The target was acylphosphatase from uncultured Oscillibacter sp.

Target sequence: MYLFQWLKNGGRQPDVRVPKGPPTPPGRRRYRFYGHVQFVGFRYEAKITVRQLGLTGWAQNQDDGTVIVEIEGETARIDKFLRVMRAVPRFEITEIWTEDLPLSGTETSFEVIG

Starting binder: MLIKKEKIKDYTITLSIYPYDPELGYFTGKINKKGSFTIYEVTIKSKKGTWYKQQRTTLPLEEAIKKGLKLMEETIKEVIKKLKQ

Computed backbone of the complex, before any changes:
């Protein structure tokens, strides 16, 4: 799957470069992704993306077929995460719910749960 | 590319169109005719959070806009109906 996506993108990886500009305040955000998002490498791609953006948190498949991703760190990078994941064609995302959460400060990495 | 914006009470509803550039690997906001796809997206922003509703099409940009406007109309009706409950 990932190789075919890479080929469809003209042999280029998605752009995961850190946003330029002054640092933005830290934040925590929960995303719930709907669509064809389970068993297509979504949580693995999320793990790669958040590591490159220097974010922490977790991703977990839900029984209703959605994937929840909670990430914490610089707000501009949290926004970038969403843009990167939306650019992966094999993730046929149909809906996304987002909400801001209080900072947790408890994670040192990003974990795929379940 | 922002196409249309409506504000209804505390909700802000927008339609945006995102042509995907497969050579650059991200949404550029520019029209690309080389077999890319386009996302039309309706966003419902509120104090509690934001919903994104999106669909993909390989049809021309004009058709993506027409489909997006229809999705936006349906979404506005849903919001109004919810406010009347």

All structures and binding effects here came from computer prediction, so they are informed guesses rather than measurements.

With Tyr18 to Asp and Ile39 to Leu, the binder was predicted to hold the target more tightly. Tyr18 had rested against target Arg86, and Asp formed a salt bridge with it instead. Position 39 only grazed that arginine either way. Neither substitution was tested alone, and both entered the working design.

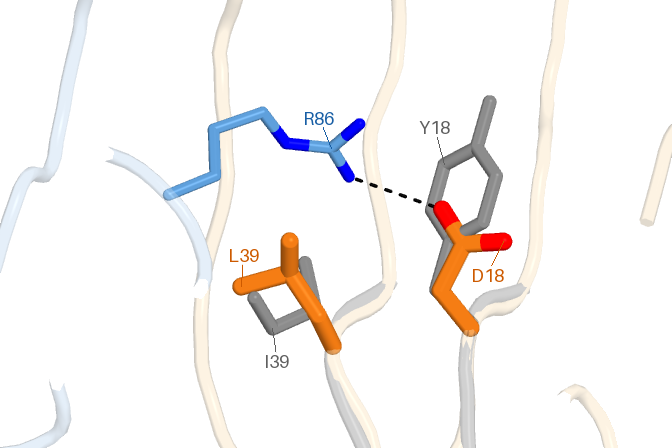
Tyr18 to Asp and Ile39 to Leu near target Arg86, with old side chains gray, new ones orange and target residues blue. Here and below, any dashes link polar atoms that lie close in one sampled model; the text follows the consensus of the predictions, so the two can differ.

After Asp18 to Leu and Glu41 to Arg, predicted binding was looser, and the mutant was dropped. Both acids had formed salt bridges with target Arg86. Leu18 made no lasting contact, while Arg41 put a positive charge beside that arginine, probably turning attraction into repulsion.

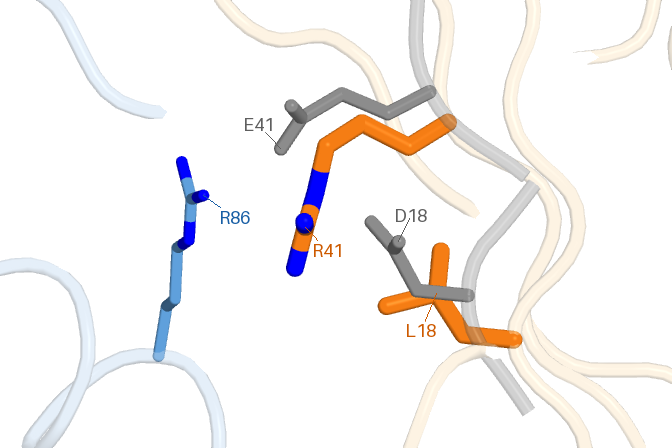
Glu41 to Arg and Asp18 to Leu near target Arg86.

The next mutant paired Lys53 to Met with Arg56 to Pro. Its modelled affinity fell far below the working design's. Position 53 stayed marginal, but Arg56 had hydrogen-bonded to the backbone of target Val88, Pro89 and Phe91. Proline cannot donate such bonds and fits strands poorly, which may explain why the contacts vanished and the binder shifted.

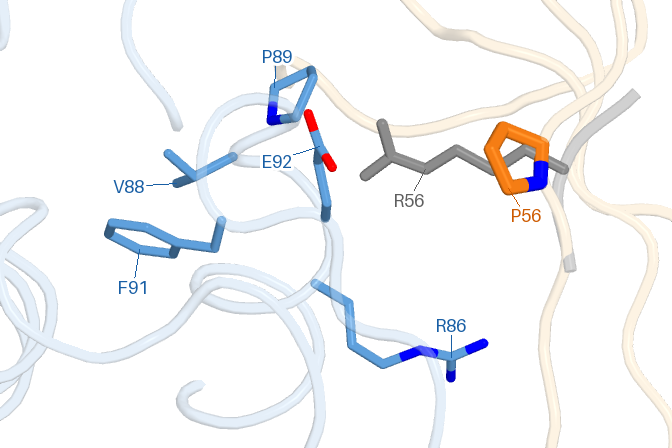
Arg56 to Pro with target Val88, Pro89, Phe91 and Glu92.

With Phe27 to Pro and Arg56 to Pro, the binder appeared to bind less tightly in the model. Besides releasing the same target loop, it lost Phe27's packing against target Arg86 and Ala87. It moved and found salt bridges to target Lys80 and Arg83, apparently too little to offset two prolines in its strands.

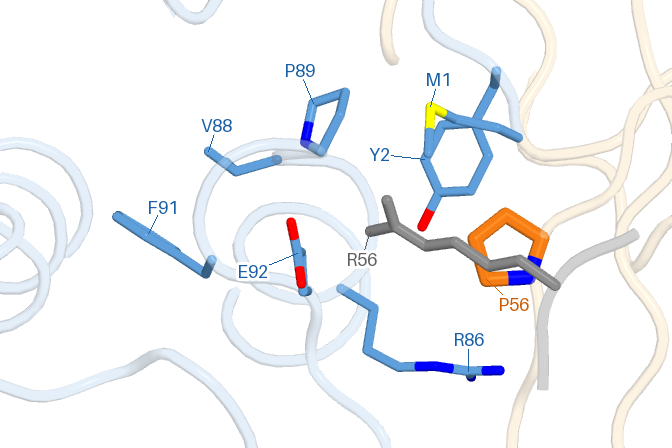
Arg56 to Pro with target Arg86, Val88, Pro89, Phe91 and Glu92.

After Trp51 to Arg and Arg56 to Lys, the binder was expected to bind far more loosely. Arg51 gained a salt bridge to target Glu95 and still touched Trp97, but lost target Tyr34. Lys56 kept the hydrogen bonds to the target loop without packing against its Pro89 and Glu92. The binder shifted, and polar contacts seemingly could not replace the lost packing.

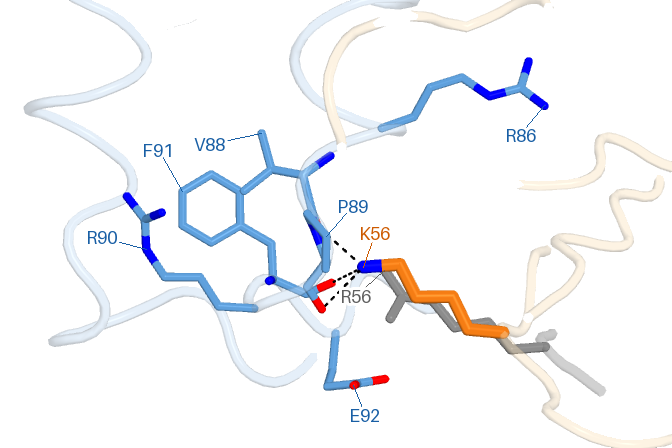
Arg56 to Lys with target Arg86 and Val88 through Glu92.

Another mutant combined Gly25 to Tyr with Gln55 to Thr. Relative to the working design, its computed affinity was lowered. The old residues had only brushed the target, and the new ones made no stable contact. The cost may have been indirect, since the binder moved and its Tyr20 left target Ala87 and Pro89.

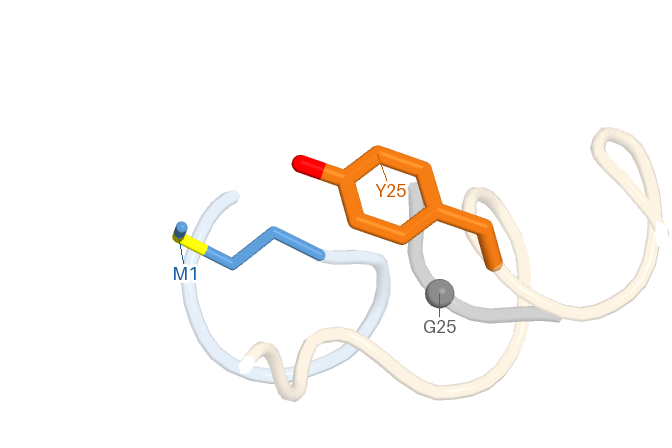
Gly25 to Tyr with target Met1.

With Tyr52 to Ile and Lys53 to Leu, predicted binding was about as tight as before. Ile52 kept the backbone hydrogen bond and packing with target Ile96 but no longer reached Leu82 or Thr98. Leu53 settled against target Glu95, perhaps compensating as the binder repositioned. The working design stayed unchanged.

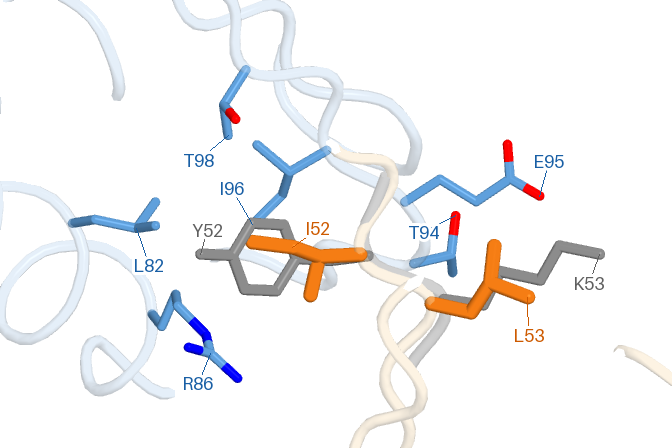
Tyr52 to Ile and Lys53 to Leu with target Leu82, Glu95, Ile96 and Thr98.

After Pro19 to Gln and Phe37 to Ala, the binder was predicted to bind tighter. Neither new residue touched the target consistently, so the benefit was presumably indirect. Binder Leu24 gained a backbone hydrogen bond with target Asp15, and binder Tyr26 lay against target Lys80 and Arg83, although the salt bridge from binder Asp18 disappeared. Both substitutions joined the working design.

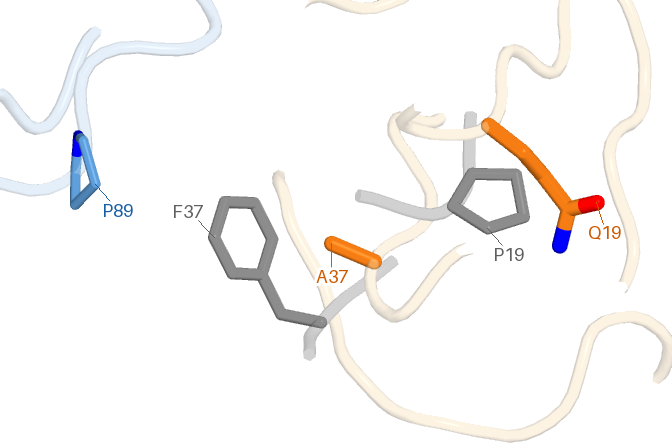
Phe37 to Ala and Pro19 to Gln with target Pro89.

Next came Leu39 to Asp with Tyr52 to Glu. Modelled affinity dropped below that of the new working design. Both acids formed salt bridges with target Arg86, but at the expense of Leu39's packing on that arginine and Tyr52's on target Ile96 and Thr98. Binder Arg56 also lost some hydrogen bonds. Extra charge around the target arginine seemed a poor trade for these contacts.

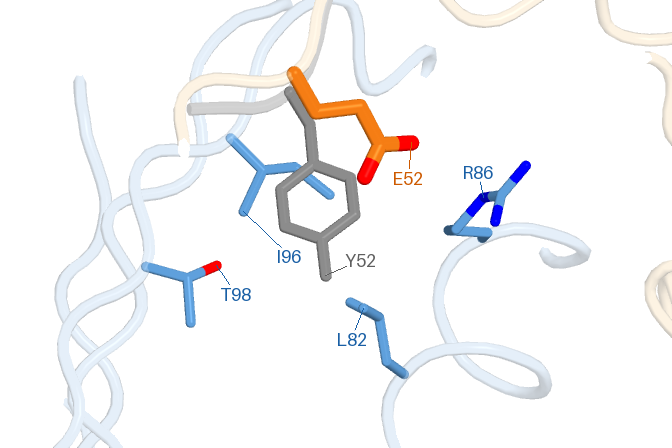
Tyr52 to Glu with target Leu82, Arg86, Ile96 and Thr98.

With Gly25 to Ser and Tyr26 to Gln, the binder appeared to bind far less tightly in the prediction. Tyr26 had spread across target Asp15, Lys80, Arg83 and Val84, whereas Gln reached only Asp15. Ser25 found no steady partner, and the binder shifted. Losing the broad ring could have been responsible, as could losing glycine's small size and backbone freedom.

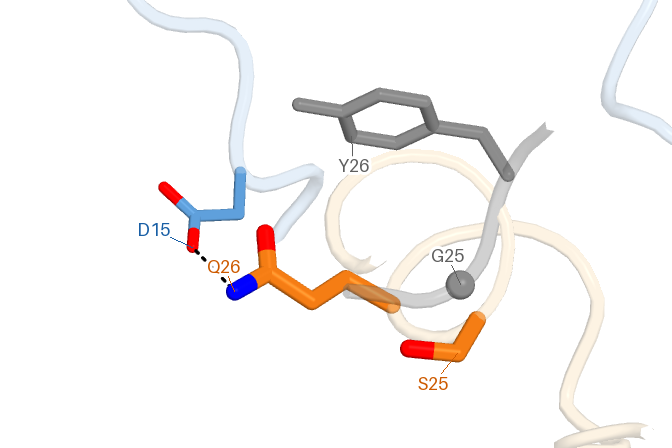
Tyr26 to Gln and Gly25 to Ser near target Asp15, with the old binder overlaid on the new pose.

After Leu39 to Ile and Trp51 to Arg, computed binding was much looser. Ile39 still leaned on target Arg86, while Arg51 again paired with target Glu95 and gave up Tyr34. Binder Lys48 also came off target Trp97. Both mutants carrying Arg51 had now fared very badly, suggesting that this aromatic patch preferred tryptophan's large, flat surface.

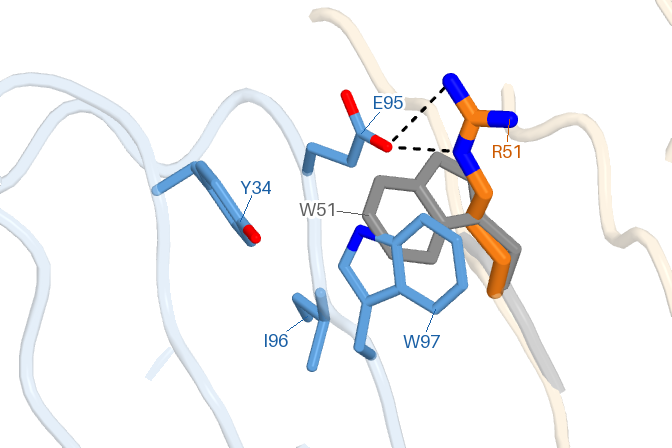
Trp51 to Arg with target Tyr34, Glu95, Ile96 and Trp97.

Leu24 to Phe was then paired with Gln54 to His. Predicted affinity was essentially neither raised nor lowered, and neither was kept. Phe24 preserved the backbone bond to target Asp15. His54 retained the bonds to the backbone of target Ile93 and Thr94, and packed against Arg86 instead of hydrogen-bonding to it. Keeping those backbone links may have been enough.

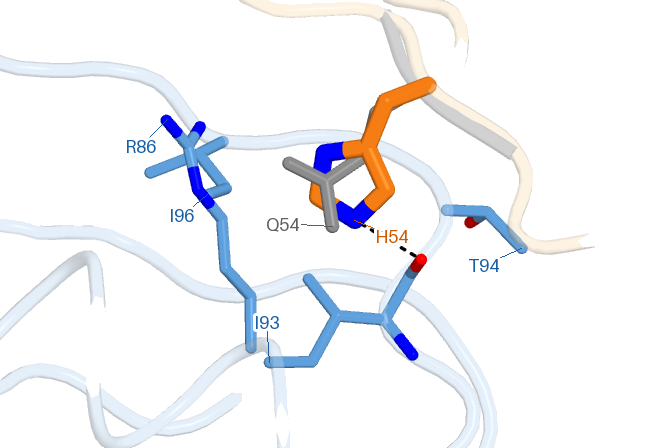
Gln54 to His with target Arg86, Ile93, Thr94 and Ile96.

With Thr28 to Tyr and Trp51 to Tyr, the binder was expected to hold on less tightly. Tyr51 kept contact with target Glu95 and Trp97 and added Ile96, but its smaller ring missed Tyr34. Tyr28 made no lasting contact, and as the binder moved, its Tyr26 left target Lys80 and Arg83. Either substitution could have caused the decline.

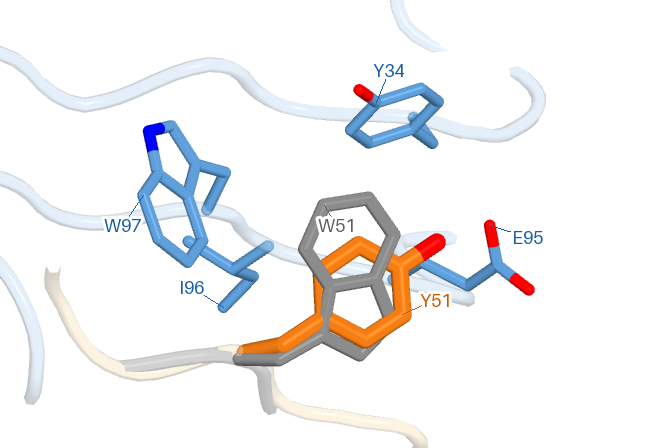
Trp51 to Tyr with target Tyr34, Glu95, Ile96 and Trp97.

After Pro22 to Tyr and Lys48 to His, both in binder loops, modelled binding was far looser. Tyr22 reached target Pro89, but His48 only skimmed target Trp97, where lysine had packed. The binder shifted and lost contacts with target Asp15 and Lys80. Proline's rigidity or lysine's reach may have helped hold the earlier arrangement.

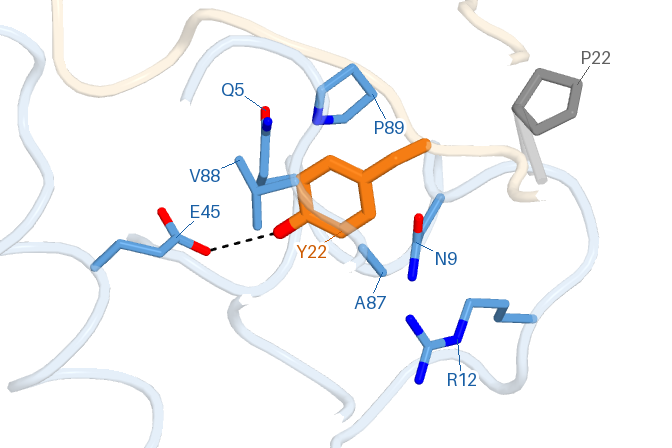
Pro22 to Tyr with target residues including Arg12, Ala87 and Pro89, the old binder overlaid on the new pose.

A further mutant carried Leu24 to Val and Thr28 to Tyr. Against the working design, its predicted affinity was lowered. Val24 lost the backbone bond and packing with target Asp15, and Tyr28 again found no partner. As in the other Tyr28 mutant, binder Tyr26 left target Lys80 and Arg83, hinting that bulk at position 28 disturbed the fit.

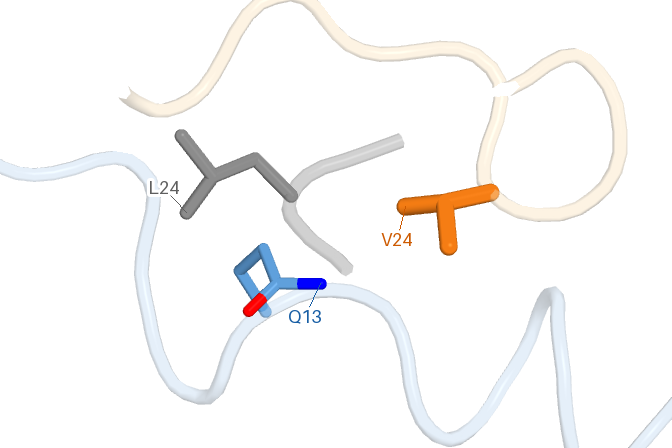
Leu24 to Val with target Gln13, the old binder overlaid on the new pose.

With Asp18 to Leu and Leu61 to Phe, the binder was predicted to bind more tightly, and both were kept. Asp18 had already lost its salt bridge, and Leu only grazed target Arg86. Position 61, in the binder's helix, stayed off the interface. Binder Arg56 gained packing on target Pro89 while contacts with target Asp15 disappeared, so the contacts did not clearly explain the gain. The result did suggest that Arg41 had been the trouble in the earlier Leu18 mutant.

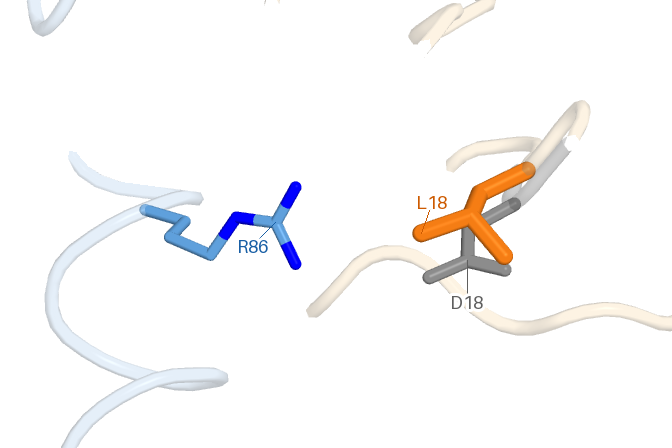
Asp18 to Leu near target Arg86.

That mutant was the best overall, with a confidently modelled interface and far better predicted binding than the start. Its net substitutions were Tyr18 to Leu, Pro19 to Gln, Phe37 to Ala, Ile39 to Leu and Leu61 to Phe.

Final binder: MLIKKEKIKDYTITLSILQYDPELGYFTGKINKKGSATLYEVTIKSKKGTWYKQQRTTLPFEEAIKKGLKLMEETIKEVIKKLKQ

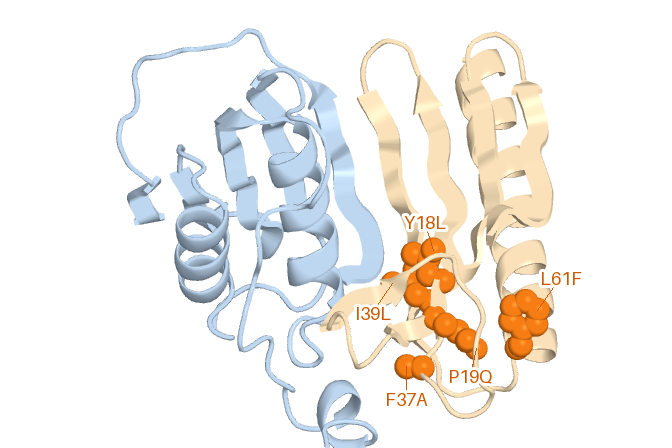
The final complex, with the target pale blue, the binder pale orange and side chains that differ from the start as orange spheres.

Overall, the predictions favored a binder strand whose positions 50, 52 and 54 paired with the backbone of target Thr98, Ile96 and Thr94. Along it, they preferred Trp51 against target Tyr34, Glu95 and Trp97, and Arg56 bonding to the target loop around Pro89. Position 52 accepted Tyr or Ile, and position 54 Gln or His. Target Arg86 was best served by an acid at binder position 41 and nonpolar Leu at 39. The binder's aromatic Tyr26 and Phe27 covered target Arg83 and Ala87, and its long Lys48 lay on target Trp97.

The predictions disfavored new prolines in binder strands, positive charge beside target Arg86, added salt bridges that cost packing, replacement of binder Gly25 and bulk at position 28. Because the substitutions came in pairs, each of these single-position preferences remained an inference.